Editing an antibody against the toxin RelE

The antibody Fv studied here covers a surface of the bacterial toxin RelE where helices lie beside strands, presenting basic side chains next to a hydrophobic patch. All structures and outcomes described here are computed, and none has been measured.

Target sequence: MRHCRMIKFMKTKPITVVETSVFTRRADKILGEEGRKAVIDFLANNPLAGDEIPETGGVRKVRISARGKGKSGGARVIYYYLDDDMPLFALLIYGKDEQDDMTAEQKKIVSKLAASIKGSHRRRKVK

Starting design: VH: QVQLQESGAEVMKPGASVKISCKATGYTYTSGSMEWMKQRPGGGLEYIGEIDPGSGSTYYNEKFKGKATFTADTSSNTAYMQLSSLTSEDSAVYYCAREYFIDEYWGQGTTLTVSS VL: DIELTQSPATLSVTPGDSVSLSCRASQSLYILIHWYQQKSHEPPRLLIKYASILSSGIPSRFSGSGSGTDFTLSINSVETEDFGMYFCGQALKKPKTFGGGTKLEIK

The predicted pose of the binder on its target:
Amino acid sequence: MRHCRMIKFMKTKPITVVETSVFTRRADKILGEEGRKAVIDFLANNPLAGDEIPETGGVRKVRISARGKGKSGGARVIYYYLDDDMPLFALLIYGKDEQDDMTAEQKKIVSKLAASIKGSHRRRKVK
Amino acid sequence: QVQLQESGAEVMKPGASVKISCKATGYTYTSGSMEWMKQRPGGGLEYIGEIDPGSGSTYYNEKFKGKATFTADTSSNTAYMQLSSLTSEDSAVYYCAREYFIDEYWGQGTTLTVSS
Amino acid sequence: DIELTQSPATLSVTPGDSVSLSCRASQSLYILIHWYQQKSHEPPRLLIKYASILSSGIPSRFSGSGSGTDFTLSINSVETEDFGMYFCGQALKKPKTFGGGTKLEIK
Repeated sequence: MRHCRMIKFMKTKPITVVETSVFTRRADKILGEEGRKAVIDFLANNPLAGDEIPETGGVRKVRISARGKGKSGGARVIYYYLDDDMPLFALLIYGKDEQDDMTAEQKKIVSKLAASIKGSHRRRKVK
Repeated sequence: QVQLQESGAEVMKPGASVKISCKATGYTYTSGSMEWMKQRPGGGLEYIGEIDPGSGSTYYNEKFKGKATFTADTSSNTAYMQLSSLTSEDSAVYYCAREYFIDEYWGQGTTLTVSS
Repeated sequence: DIELTQSPATLSVTPGDSVSLSCRASQSLYILIHWYQQKSHEPPRLLIKYASILSSGIPSRFSGSGSGTDFTLSINSVETEDFGMYFCGQALKKPKTFGGGTKLEIK
């Protein structure tokens, strides 16, 4: 038991991140391929870094720095993370110079995605 | 309201090349990628690849490398697919498609017939 | 490439019947699968995205379920306009791939 405390902290491993096609295309455009990979690595190691967005069923938003090119405020990554028994889902990304928050349509879409993901996970656990 | 209009049907001889166009209306053309699909008689759908018209970046399914070449003209909101060295195996309906948010929009299809 | 296997190849039904169409993937897609309807001489039409989310304007008699490798499209009380081809397509990895299709035809 006692060595489990040390082993548990040293045995933390990244979770799998699954990207929607919309996220992949937008992240490549906003951050470049290397920037997208860095964001994916960051989320894989820090799934709770983002704040939950109210009324979305657990969708989170995290601010990511956009390097160079005179951009201010960086980018916002919208993702869903329930627990370590499933992947983290990278859903959307937008630049701060494009939007401050998700549009009502975007929020509706990501909420539906979160619900679908959660529903499929619940069925697995019941079994 | 995104709409995709493809060029008309083509009848070509083996060995020729053809260029199929797909004009987008309703949204800013540079906001997403244009995808291309092939459907032979009998129904199977194949993904050929895609182009990001804003950056010019392309992806080709390995099966279609050397066969298909994508270009885009942002001033006219039109994507193009050129098929080279045509054979009877290229006879099919070709679709352009575009993902916007979570939805997909498809062109009406371009029928290509390759015969001697 | 990710292979998608649809079954049955053909499904003959009478309007009013309820049916289920199967799509099985060669590897886990999680929920990154879409369902398309294609009627004669028309382009494919997106019905369901991400396994279970109905596309705009699609009647509620269509529903989708499953995750991982096994997915189902269900049609509750088939109507005459529902006859045609149905494809599943995966959105996890490039190249995108499609199932061989299920033909829904009148009995």

H: marks the antibody's heavy chain and L: its light chain, while residues without a prefix belong to RelE. Numbering is sequential along each chain.

At the start, H:Glu35, H:Glu50 and H:Glu99 form salt bridges with Arg25, and H:Asp52 pairs with Lys29. CDR-H3 rests against Ile109, and the light chain covers hydrophobic residues including Val18, Phe89, Leu113 and Ile117. Each round edits the best design so far and is compared with it. Edits carry forward only where stated.

Q: How does H:Glu99→Ala + L:Ile31→Met fare in round 1?

A: It is predicted to be very harmful, and no reliable binding arrangement emerges. Alanine in CDR-H3 cannot reproduce the glutamate's salt bridge to Arg25 or its hydrogen bond to Ser21. In CDR-L1, flexible methionine replaces a branched side chain lying against Ile117. Either edit could contribute.

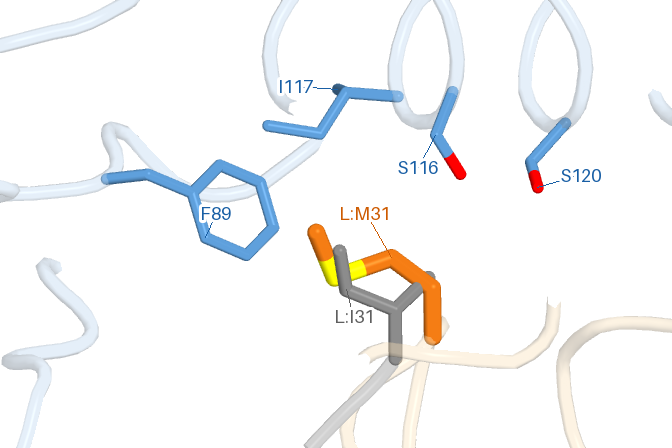
L:Ile31→Met near Phe89, Ser116 and Ile117, with the old side chain gray, the new one orange and target residues blue. In every panel, a dashed line is a polar contact in that particular model; the text follows the consensus of the predictions, so the two can differ.

Q: What comes of H:Glu35→Asp + L:Tyr30→Phe in round 2?

A: The calculation strongly disfavors it. The shorter acid in CDR-H1 loses Arg25, while phenylalanine in CDR-L1 keeps Val18 and Pro87 but exchanges Phe89 for Thr16. The antibody shifts, also losing the H:Glu99 salt bridge and the hydrogen bond from L:Ser52 to Ser116. Even conservative edits can unsettle distant contacts.

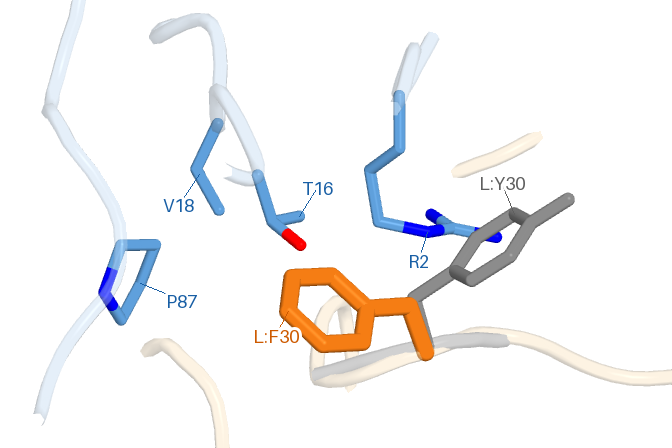
L:Tyr30→Phe near Thr16, Val18 and Pro87, with the old binder laid onto the new pose.

Q: Round 3 tries H:Phe101→Arg + L:Leu32→Ser. What happens?

A: The pair is predicted to be very harmful, leaving the antibody's placement uncertain. The CDR-H3 phenylalanine lies against Ile109, and the CDR-L1 leucine against Val18. Charged or small polar replacements probably suit these hydrophobic partners poorly.

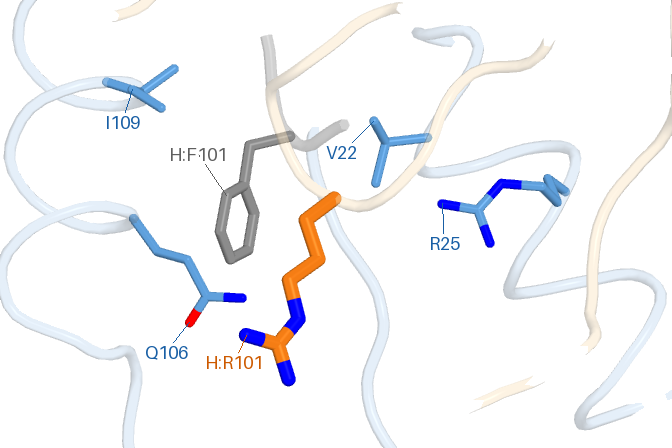
H:Phe101→Arg with Val22, Arg25, Gln106 and Ile109.

Q: What is the effect of H:Ser33→Arg + L:Tyr50→Leu in round 4?

A: It is strongly disfavored, with no dependable model of the complex. The CDR-H1 serine sits against Arg25, where another arginine could bring crowding and repulsion. Leucine also removes the CDR-L2 ring that covers Thr20 and Leu113.

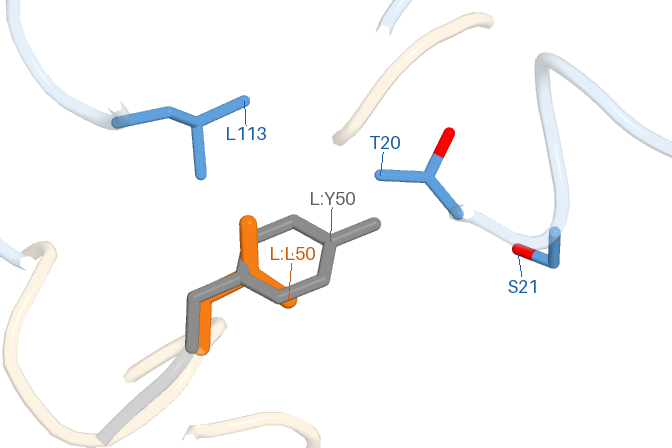
L:Tyr50→Leu near Thr20, Ser21 and Leu113, with the variant laid onto the earlier pose.

Q: How does H:Ser33→Thr + L:Tyr50→Ile do in round 5?

A: It too is predicted to be very harmful, again without a trustworthy pose. Threonine is neutral, so repulsion cannot explain both rounds. Space beside Arg25 may be tight, or the tyrosine ring may be needed; these pairs cannot separate the possibilities.

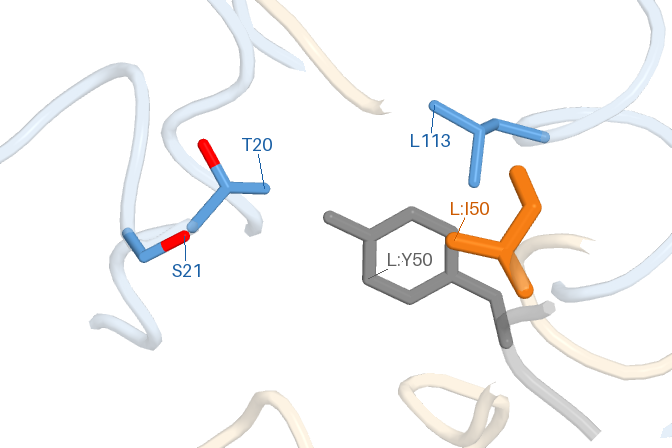
L:Tyr50→Ile beside Thr20, Ser21 and Leu113.

Q: Round 6 brings L:Ile33→Leu + L:Lys96→Phe. What is the result?

A: The calculation strongly favors it, and both edits carry forward. In CDR-L3, a positive charge near Arg25 gives way to a neutral ring that grazes Ser21 and Arg25. H:Glu99 gains packing against Ser21, and H:Phe101 against Gln106. Relief of repulsion is a likely reason, although the CDR-L1 edit, with no lasting target contact before or after, could act indirectly.

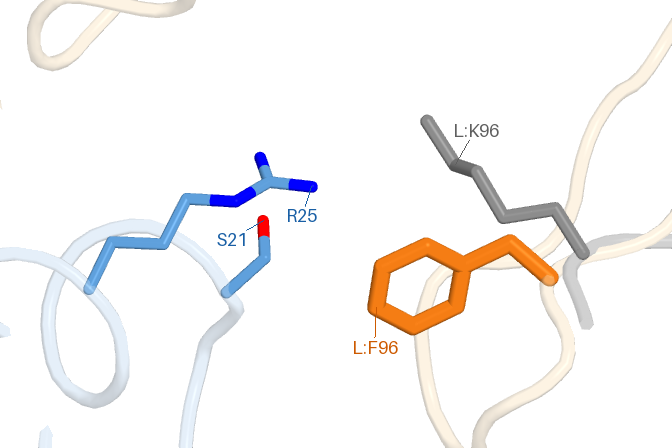
L:Lys96→Phe with Ser21 and Arg25.

Q: What does H:Gly32→His + L:Ile53→Leu do in round 7?

A: It is predicted to be harmless, with no real gain. Histidine in CDR-H1 gives up glycine's faint contact with Lys29, while H:Thr30 and H:Ser31 gain backbone hydrogen bonds to Lys29 and Arg26. In CDR-L2, leucine keeps Lys112 and trades Ile109 for Leu113, apparently an even hydrophobic exchange.

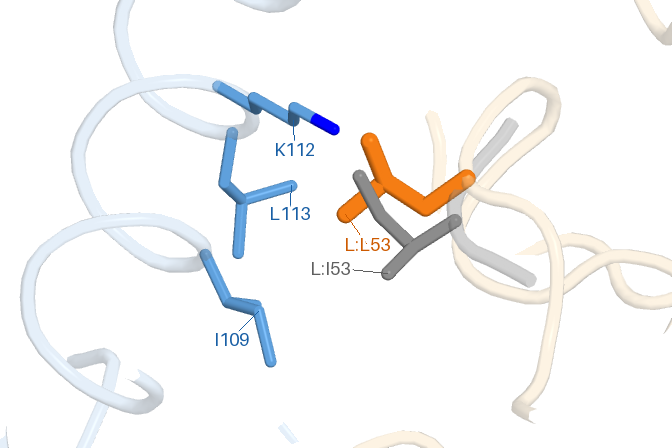
L:Ile53→Leu beside Ile109, Lys112 and Leu113.

Q: How does round 8 turn out, with L:Ile31→Ala + L:Ser56→Arg?

A: It is disfavored. Arginine in CDR-L2 forms a salt bridge with Glu105 where serine has no stable contact, and L:Ser67 meets Ser120. Alanine, however, only skims Leu113, Ser116 and Ile117. Losing isoleucine's packing against Ile117 seems to outweigh the additions.

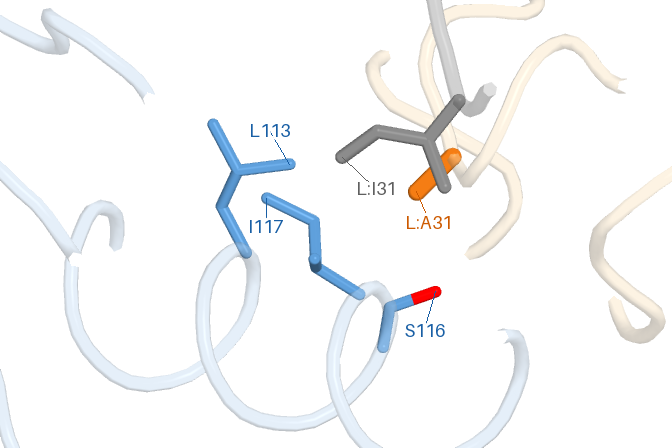
L:Ile31→Ala with Leu113, Ser116 and Ile117.

Q: What follows from H:Glu99→Phe + L:Leu32→Phe in round 9?

A: The pair is predicted to be very harmful, and the antibody cannot be placed reliably. Phenylalanine cannot supply the glutamate's bridge to Arg25 or its hydrogen bonds to Ser21 and the Val22 backbone. The other ring may be too bulky for leucine's place against Val18.

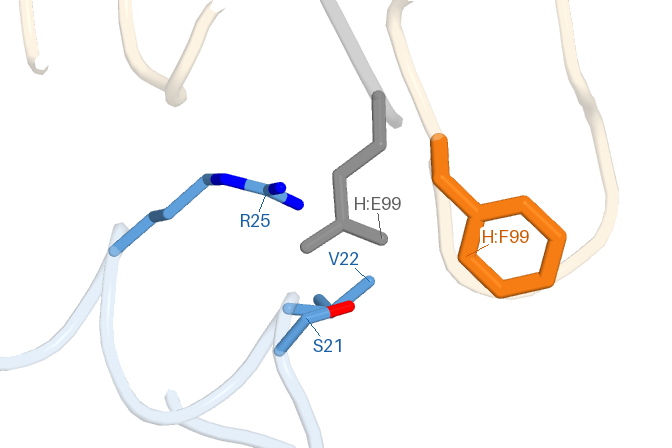
H:Glu99→Phe near Ser21, Val22 and Arg25.

Q: Round 10 tests H:Glu50→Asp + L:Ile53→Leu. How does it compare?

A: The calculation disfavors it. The shortened CDR-H2 acid loses its salt bridge to Arg25, and packing of H:Glu35 against Arg25 and H:Glu99 against Ser21 also goes. Leucine makes the same exchange tolerated in round 7, which points to aspartate's shorter reach as the likely cause.

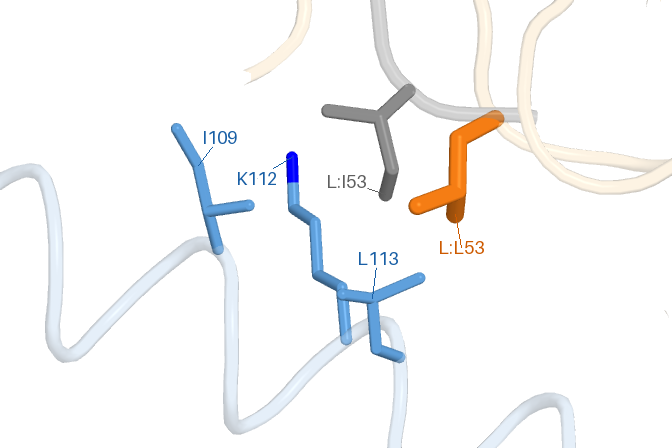
L:Ile53→Leu with Ile109, Lys112 and Leu113.

Q: What about L:Ile53→Met + L:Leu92→Arg in round 11?

A: This is predicted to be harmless but no better. Methionine retains Ile109 and Lys112 and adds Leu113, while arginine in CDR-L3 loses leucine's marginal contact with Val18. Position L:53 appears to accept several hydrophobic shapes.

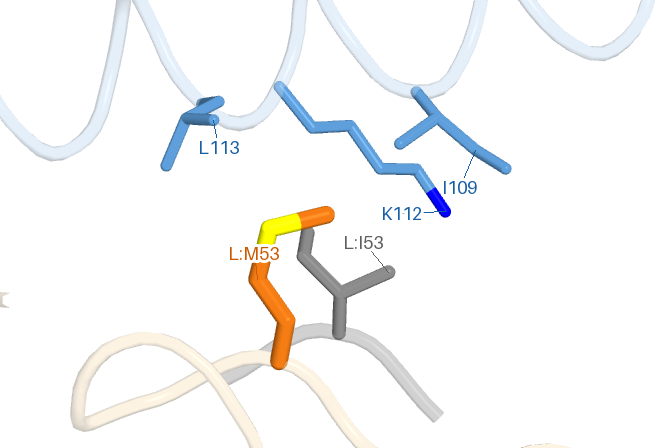
L:Ile53→Met near Ile109, Lys112 and Leu113.

Q: How does H:Tyr29→Phe + H:Ile102→Ser fare in round 12?

A: It is predicted to be helpful, and both edits join the best design so far. Serine in CDR-H3 keeps the Ile109 contact, and its hydroxyl can account for a new hydrogen bond to Glu105. H:Thr30 and H:Ser31 gain backbone hydrogen bonds to Lys29 and Arg26, and H:Phe101 reaches Val110, though H:Glu99 loses packing against Ser21. Neither ring at H:29 steadily contacts RelE, but that edit might help by adjusting CDR-H1.

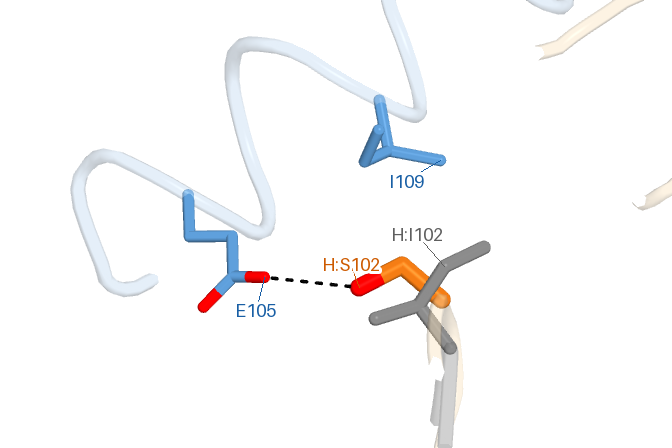
H:Ile102→Ser with Glu105 and Ile109.

Q: What comes of H:Phe101→Tyr + L:Leu32→Pro in round 13?

A: It is strongly disfavored, and no convincing complex results. The phenylalanine now nestles among Leu92, Gln106, Ile109, Val110 and Leu113, a mostly nonpolar site where a hydroxyl may fit badly. Proline replaces the leucine against Val18 and could distort CDR-L1.

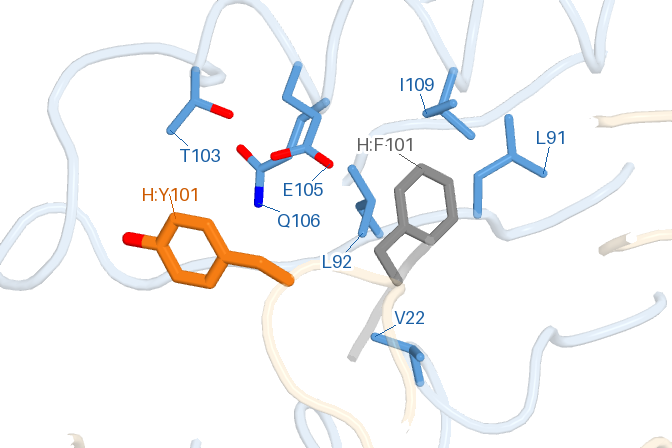
H:Phe101→Tyr near Leu92, Gln106 and Ile109, with the variant laid onto the earlier pose.

Q: Round 14 tries H:Ser31→Asp + L:Pro95→His. What happens?

A: The prediction is essentially unchanged. The hydrogen bond from H:31 to Arg26 uses the antibody's backbone, which probably explains why it survives. Neither residue at L:95 in CDR-L3 holds on to RelE. Other contacts rearrange, with L:Leu32 taking over Thr20 from L:Tyr50, for example.

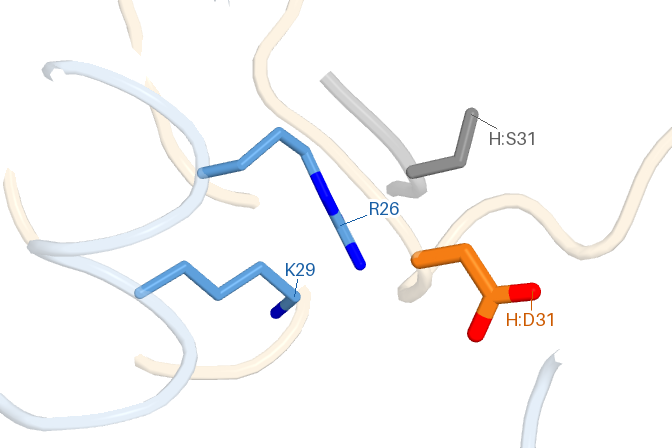
H:Ser31→Asp beside Arg26 and Lys29.

Q: What is the effect of H:Phe101→Tyr + L:Ala91→Gly in round 15?

A: It is predicted to be harmful. Tyrosine gives up phenylalanine's close packing for glancing contacts with Val22, Leu92, Glu98, Gln99 and Gln106, although L:Lys49 picks up Ile109. Glycine in CDR-L3 brushes Ser21 just as alanine does, so the added hydroxyl is the likelier cause.

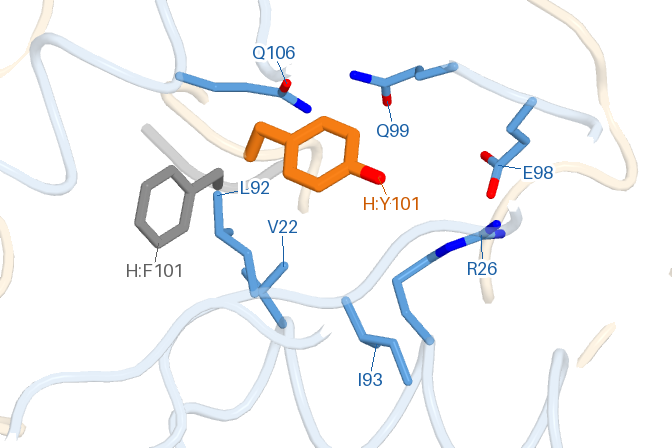
H:Phe101→Tyr with Val22, Leu92, Glu98, Gln99 and Gln106.

Q: How does H:Ser31→Thr + H:Asp52→Asn do in round 16?

A: The calculation strongly disfavors it. Threonine preserves the backbone hydrogen bond to Arg26. Neutral asparagine in CDR-H2 loses the salt bridge to Lys29, meeting it and Arg25 only lightly, and the H:Thr30 bond to Lys29 disappears too. The missing charge is the most plausible explanation.

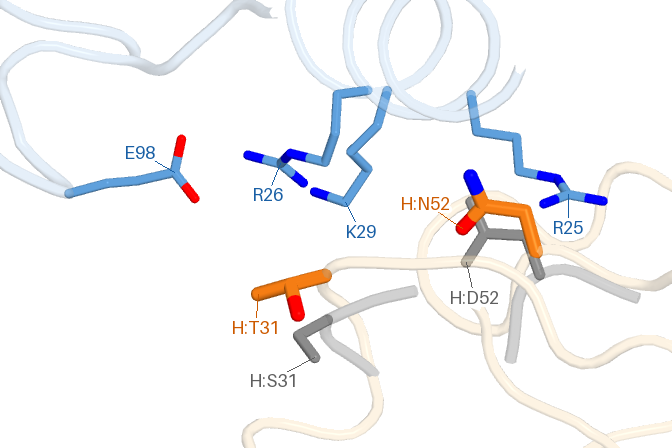
H:Ser31→Thr + H:Asp52→Asn near Arg25, Arg26 and Lys29.

The best design overall comes from round 12 and carries H:Tyr29→Phe + H:Ile102→Ser + L:Ile33→Leu + L:Lys96→Phe. The calculation strongly favors it over the start and models its interface with confidence.

Final design: VH: QVQLQESGAEVMKPGASVKISCKATGYTFTSGSMEWMKQRPGGGLEYIGEIDPGSGSTYYNEKFKGKATFTADTSSNTAYMQLSSLTSEDSAVYYCAREYFSDEYWGQGTTLTVSS VL: DIELTQSPATLSVTPGDSVSLSCRASQSLYILLHWYQQKSHEPPRLLIKYASILSSGIPSRFSGSGSGTDFTLSINSVETEDFGMYFCGQALKKPFTFGGGTKLEIK

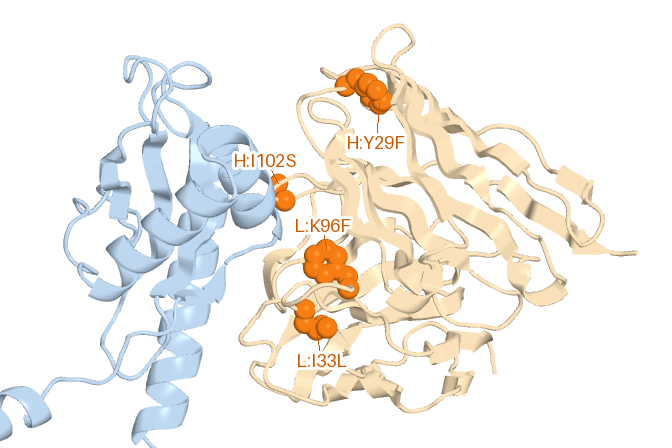
The whole final complex, with RelE pale blue, the antibody pale orange and side chains that differ from the start as orange spheres.

On RelE's basic helix, the predictions favor acids with enough reach: glutamates at H:35, H:50 and H:99 around Arg25, and aspartate at H:52 for Lys29. Nearby, they favor a small serine at H:33 and neutral phenylalanine over lysine at L:96.

Across the hydrophobic patch, they favor phenylalanine at H:101, tyrosines at L:30 and L:50, isoleucine at L:31 and leucine at L:32, with serine at H:102 meeting Glu105. Position L:53 tolerates isoleucine, leucine or methionine.

The predictions argue against shortening or neutralizing those acids, crowding Arg25 with positive charge, and making the nonpolar residues at H:101, L:31 and L:32 smaller or more polar. Because the edits come in pairs, each preference at a single position remains an inference.